# Variants of a minibinder against a Vibrio Hpt domain-containing protein

Target, an Hpt domain-containing protein from Vibrio: MINVIELELYEPLLDEKVLKRLIKDTDIETVELAIDSYLKESMTRLERIHLAFGNNDIDTLELELHTLGNIALTFGNKRLARIVMDTENCLRIENNLEAQKRLRALPSVAQKSFNTLIQMRCNNFI

Starting binder: MTESERLIKVIKERVLEGYDEYKAPKGDPEKYRRYYKSNLETALKVFGVPIEKAKKFAKEEAAQ

Backbone model:
């Protein structure tokens, strides 16, 4: 049986095609500002996820995971989106062991995902 | 079309278009509205669109 975390590793940290379409529909300056805002917002939501997990606040945890997953897809952080969506599903079906496993891995996946956007923004060309 | 109106259209298409396809809790109307609201407000914040401008634009479209 394939480990669910292993399936998540098949998703890229960053899908650049998503960002290229976003730039095309707006412009590069808009997307660069939005990336900065997305990084700040996502770090805040990760802290809320951490606190909700520690408080056993499952309703807040599911909401924050769902919301983070949706906005991460918008910026092409597909692995981050996949792990938070899978965590949300684990909680929904009361598979707490698999949810906790993913919640423990989440900070590392998030940091790697955000670093791809930071590096791309520093290069100033996509 | 103003910059804010263009961004609202992008938000609707990129962030909200796949919501029904992307695991909306369709069997729970209150949860659906709560998650939709959270996704919308987050997108507006990230793209720098004031929520009052988004409300005003939606209101003007409905009146036409």
């Amino acid at each position: 049986m394939i480990n669910v975390i292993e399936l998540e590793l098949y998703e890229p940290l960053l899908d650049e095609k998503v960002l290229k379409r976003l730039i095309k529909d707006t412009d590069i300056e808009t997307v660069e500002l939005a990336i900065d805002s997305y990084l700040k917002e996502s770090m805040t939501r990760l802290e809320r996820i951490h606190l909700a997990f520690g408080n056993n606040d499952i309703d807040t945890l599911e909401l924050e995971l769902h919301t983070l997953g949706n906005i991460a897809l918008t910026f092409g952080n597909k692995r981050l989106a996949r792990i938070v969506m899978d965590t949300e599903n684990c909680l929904r079906i009361e598979n707490n062991l698999e949810a906790q496993k993913r919640l423990r891995a989440l900070p590392s996946v998030a940091q790697k995902s955000f670093n791809t956007l930071i590096q791309m923004r520093c290069n100033n060309f996509i | 079309m103003t910059e804010s109106e263009r961004l609202i259209k992008v938000i609707k298409e990129r962030v909200l278009e796949g919501y029904d396809e992307y695991k909306a809790p369709k069997g729970d109307p209150e949860k659906y509205r709560r998650y939709y609201k959270s996704n919308l407000e987050t997108a507006l914040k990230v793209f720098g669109v004031p929520i009052e401008k988004a409300k005003k634009f939606a209101k003007e479209e409905a009146a036409q």

All structures and binding outcomes described here were computed, and none was measured.

(1) Y22->N replaced a tyrosine in binder helix 1 that lay against target G69, N70 and M85. The modeled complex suggested no change in binding relative to the template (the best design so far, here the starting binder). N22 made no stable target contact, so the tyrosine's packing had probably brought little net benefit.

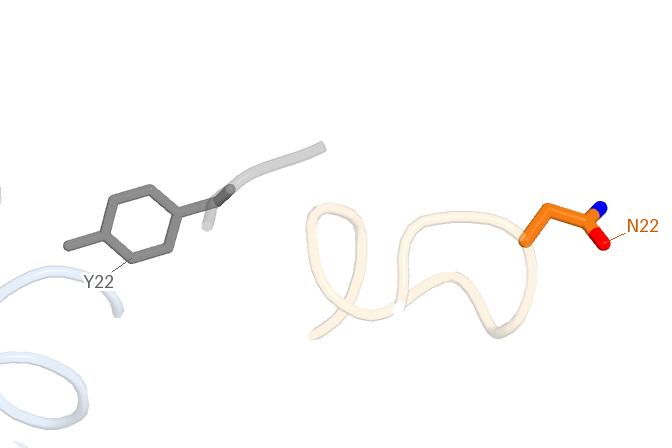
Y22->N with the old binder overlaid on the new pose, the old side chain gray and the new one orange; target residues, blue in other close-ups, are too distant to appear. Throughout, dashed lines are the polar contacts of just the one model drawn; the text follows the consensus of the predictions, so the two can differ.

(2) K45->N removed a helix 2 lysine that rested on target E41 and formed a salt bridge with it. The mutant was predicted to perform on par with the template. N45 hydrogen-bonded to E41, perhaps compensating for the ion pair, while binder V46 lost its backbone hydrogen bond to target S37.

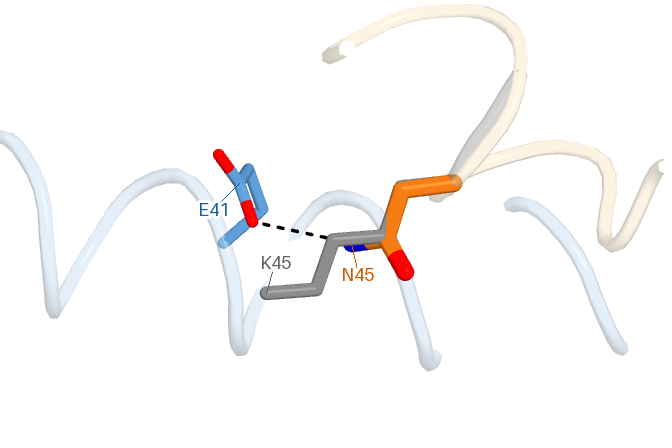
K45->N beside target E41.

(3) K23->T changed a loop residue that only grazed target H66. With this swap, the binder was expected to grip about as tightly as the template. T23 settled against target H66 and M85, but binder V10 lost contact with target T26, and the two changes may have offset each other.

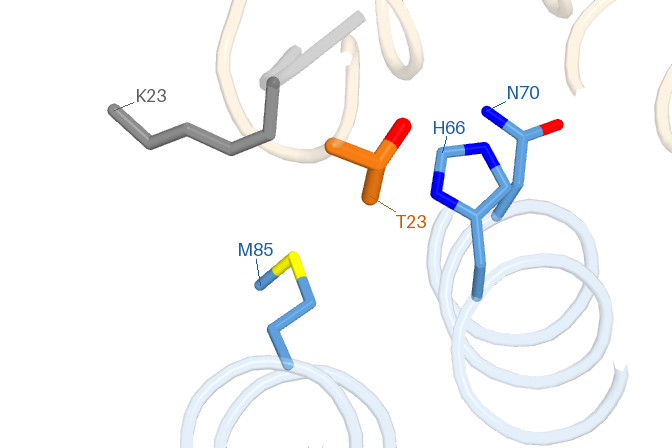
K23->T with target H66, N70 and M85.

(4) T42->M replaced a helix 2 threonine that touched target E41, R45, T67 and I71 and hydrogen-bonded to R45. Computed affinity came out even with the template's. M42 kept the same neighbors without the hydrogen bond, and nearby rearrangements included loss of the salt bridge from binder K45 to target E41. The larger nonpolar side chain may have made up for these losses.

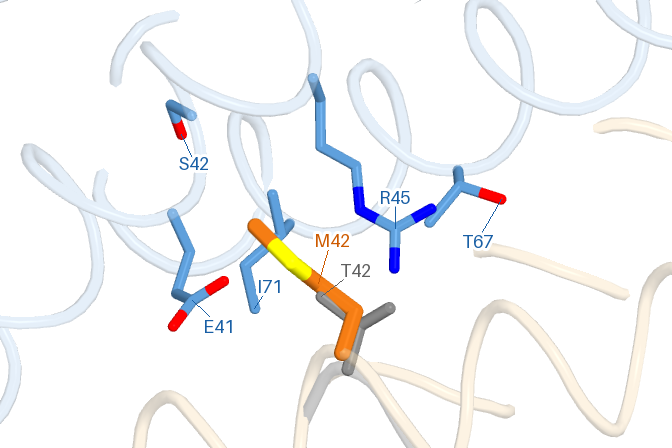
T42->M among target E41, S42, R45, T67 and I71.

(5) V46->I enlarged a helix 2 valine seated against target A34, Y38, E41, I71 and F75, with a backbone hydrogen bond to S37. Modeling indicated that binding stayed at the template's level. I46 packed against all these residues, suggesting that this largely hydrophobic patch accepted an extra carbon without rewarding it.

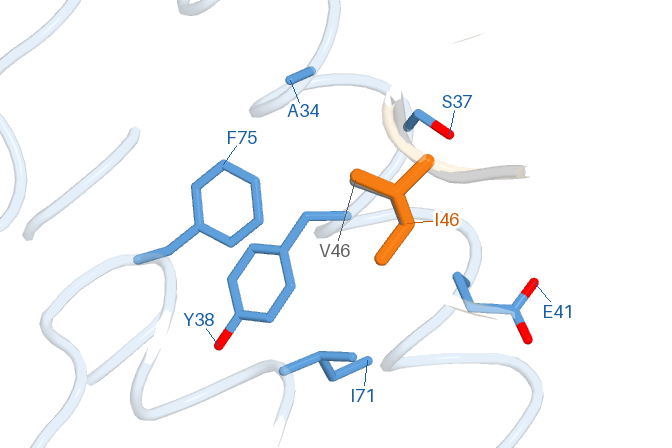
V46->I among target A34, S37, Y38, E41, I71 and F75.

(6) E3->N neutralized a helix 1 glutamate that brushed target T30. In the prediction, the mutant did as well as the template, still the starting binder. N3 had no lasting target contact, consistent with a peripheral position.

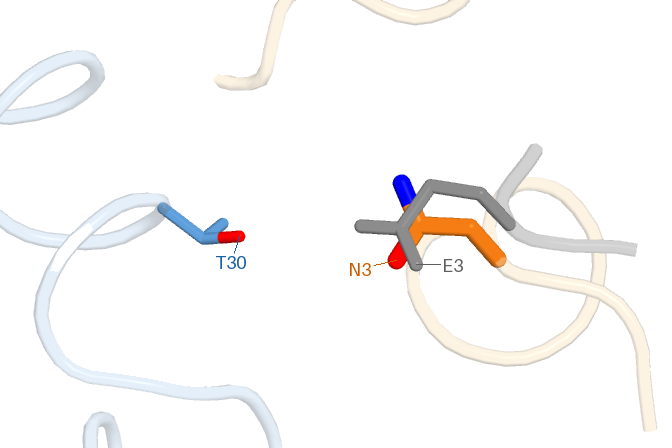
E3->N near target T30.

(7) S38->E replaced a helix 2 serine that hydrogen-bonded to target T67. The resulting binder was predicted to hold the target more tightly than the template did, and the swap was carried forward. E38 formed a salt bridge with target R45 and lay against L63 and T67, although binder T42 lost contact with target I71. Pairing an acid with the arginine was the likely source of the gain.

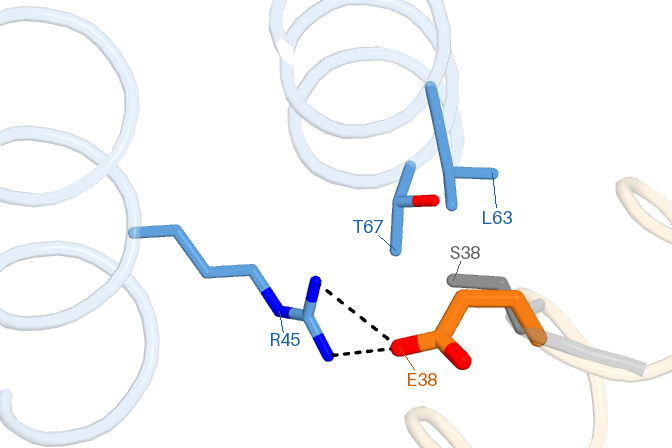
S38->E with target R45, L63 and T67.

(8) Y22->M revisited the helix 1 tyrosine, which in the current template contacted target H66 and M85. Predicted affinity came out ahead, and this mutant became the template. M22 retained both contacts and added target G69 and L73. Since asparagine had brought no gain in the starting binder, removing the ring was probably not enough; a flexible nonpolar chain seemed to fit this surface better.

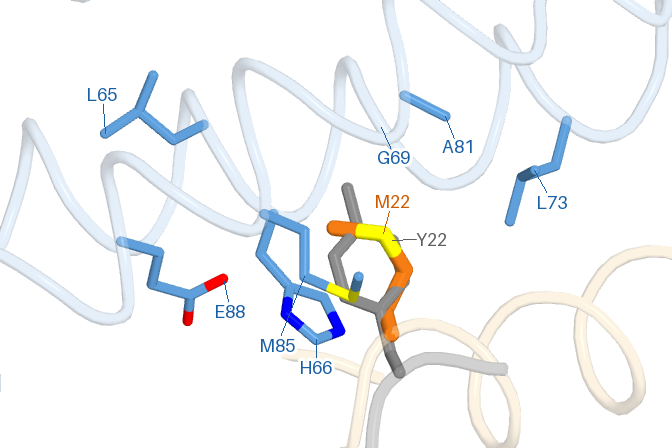
Y22->M with surrounding target residues, including H66, G69, L73 and M85.

(9) Y19->M exchanged another helix 1 tyrosine, which leaned on target H66. The modeled complex pointed to tighter binding than the template's, and the swap was retained. M19 only skimmed target H66 and N70. Elsewhere, binder R34 gained contact with target L63, and binder N39 lost a hydrogen bond to target T67. These contacts did not readily explain the improvement.

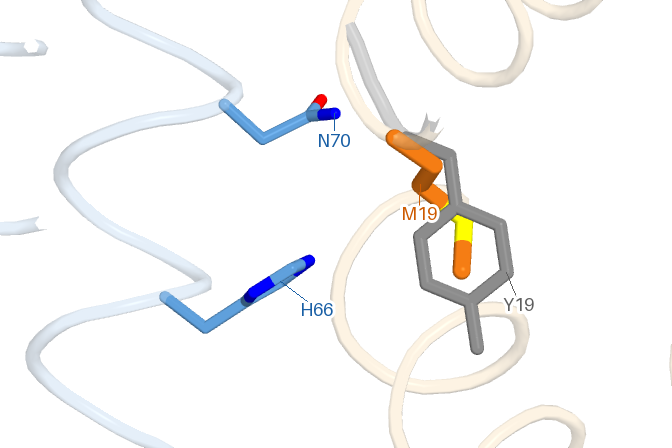
Y19->M near target H66 and N70.

(10) V10->Q put a polar side chain in place of a helix 1 valine touching target D25 and T26. The mutant was computed to perform like the template. Q10 kept only the D25 contact, and binder R14 shifted its packing from target R21 to D25. The contact with T26 therefore appeared dispensable.

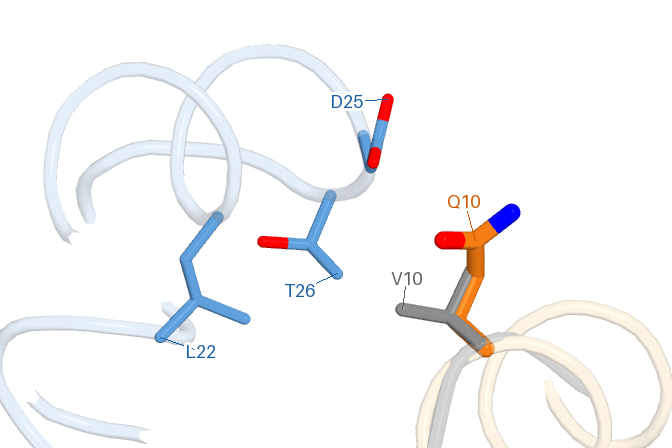
V10->Q with target L22, D25 and T26.

(11) R34->N shortened and neutralized a helix 2 arginine that lay along target L63. The expected grip on the target was about the same as the template's. N34 scarcely reached L63, which suggested that this packing contributed little and was unlikely to account for the gain from Y19->M.

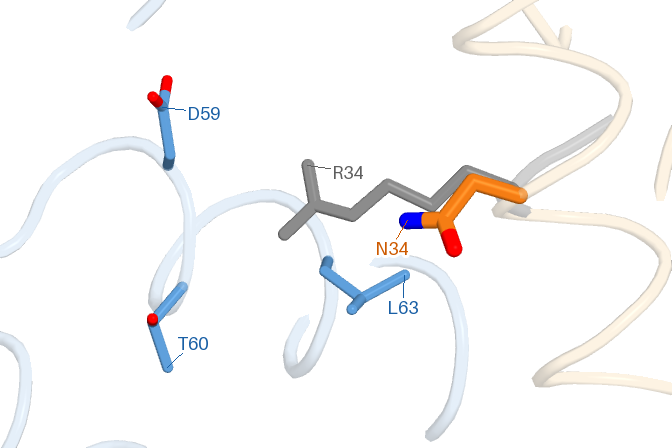
R34->N near target D59, T60 and L63.

(12) R34->K replaced the same arginine against target L63 while preserving its positive charge. Modeled affinity was level with the template's. K34 also made only marginal contact with L63. Together, the two swaps implied that neither charge nor close packing mattered much here.

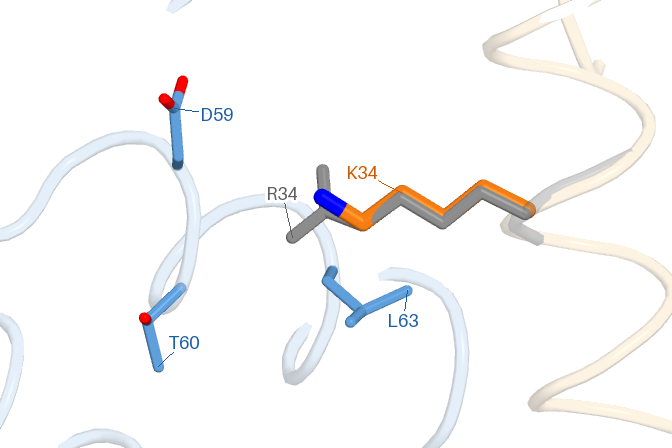
R34->K near target D59, T60 and L63.

(13) V46->L altered the helix 2 valine nestled among target A34, S37, Y38, E41, I71 and F75. The model suggested that binding was unchanged from the template. L46 lost A34 and F75, and binder K45 lost its salt bridge to target E41, while binder N39 regained its hydrogen bond to target T67. That bond and the remaining hydrophobic packing may have sufficed.

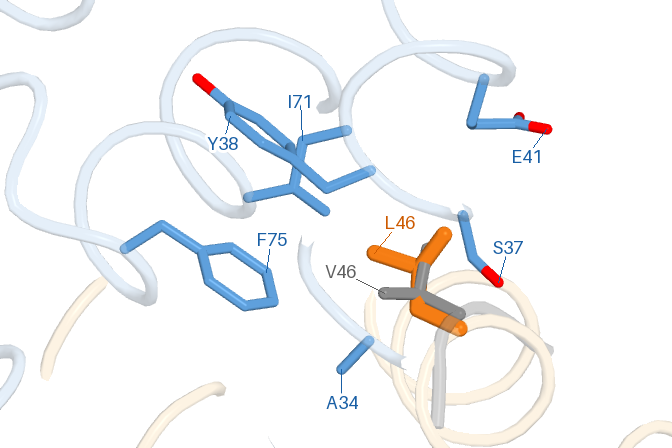
V46->L among target A34, S37, Y38, E41, I71 and F75.

(14) R14->E reversed the charge of a helix 1 arginine that formed a salt bridge with target D25 and touched T74 and the like-charged R21. Predicted performance matched the template's. E14 paired with R21 and contacted target L22 and T74, but now sat near the like-charged D25. The swap apparently traded one mix of attraction and repulsion for another.

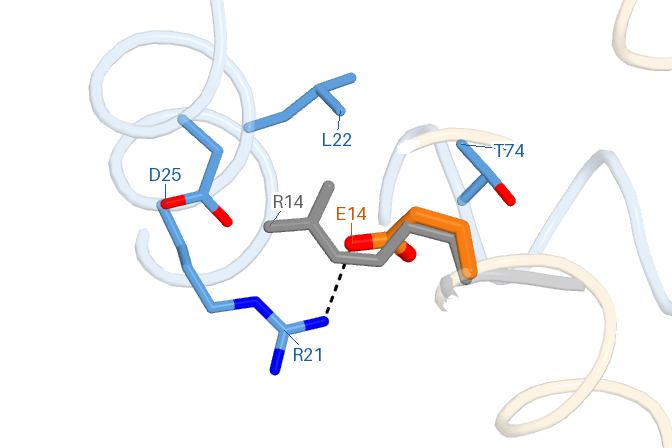
R14->E with target R21, L22, D25 and T74.

(15) K45->M placed an uncharged chain of similar length at the helix 2 position that formed a salt bridge with target E41. The binder was expected to hold on about as firmly as the template. M45 had no persistent target contact. Taken with K45->N, this suggested that the ion pair was worth little, as is common for salt bridges exposed to water.

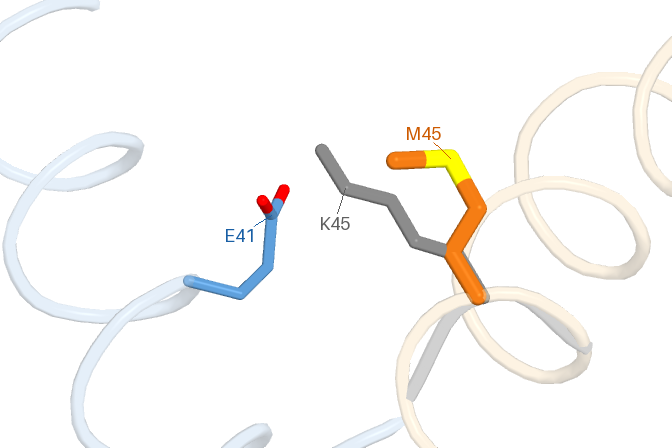
K45->M beside target E41.

(16) E38->D shortened the helix 2 glutamate that paired with target R45, touched L63 and T67, and lay near the like-charged E64. Computed affinity came out even, and the template was kept. D38 preserved the salt bridge and the L63 contact and hydrogen-bonded to T67, while binder R34 lost its packing on L63. Negative charge seemed to matter more here than side-chain length.

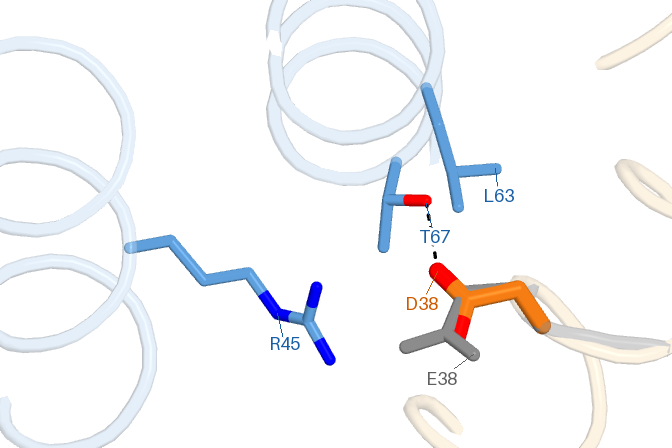
E38->D with target R45, L63 and T67.

The best design overall carried Y19->M/Y22->M/S38->E. It was predicted to bind far better than the starting binder, and its interface was modeled with confidence.

Final binder: MTESERLIKVIKERVLEGMDEMKAPKGDPEKYRRYYKENLETALKVFGVPIEKAKKFAKEEAAQ

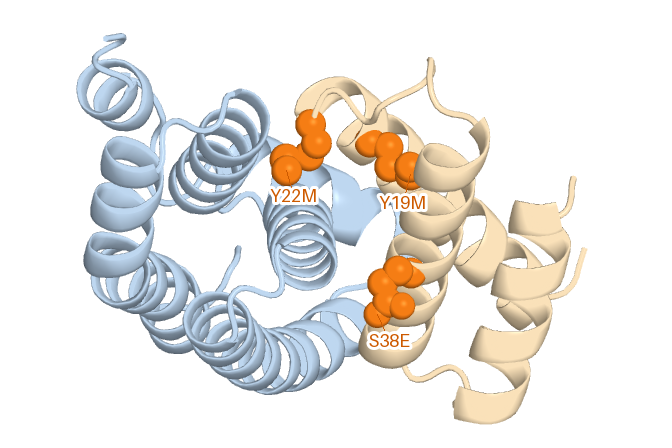
The final complex, with the target pale blue, the binder pale orange and the side chains that differ from the start shown as orange spheres.

The predictions favored an acid at binder position 38, where glutamate and aspartate both reached target R45. They also favored methionine over tyrosine at position 22, against target H66, G69, L73 and M85, and at position 19, where the reason remained unclear. Binder V46 and F47 covered a largely hydrophobic target patch that included L22, A34, Y38, I71 and F75, and valine, isoleucine and leucine served about equally at position 46. Binder K31 paired with target E62, Y35 lay on target L63 and H66, and N39 met target N70, but these three positions and F47 were never varied, so their requirements remained untested.

The choices to avoid, by these predictions, were serine at binder position 38 and tyrosine at 19 or 22, with asparagine at 22 no better than tyrosine. The swaps tried at binder positions 3, 10, 23, 34, 42 and 45 offered no predicted advantage, nor did charge reversal at position 14, where either charge met both a partner and a like charge in target R21 and D25.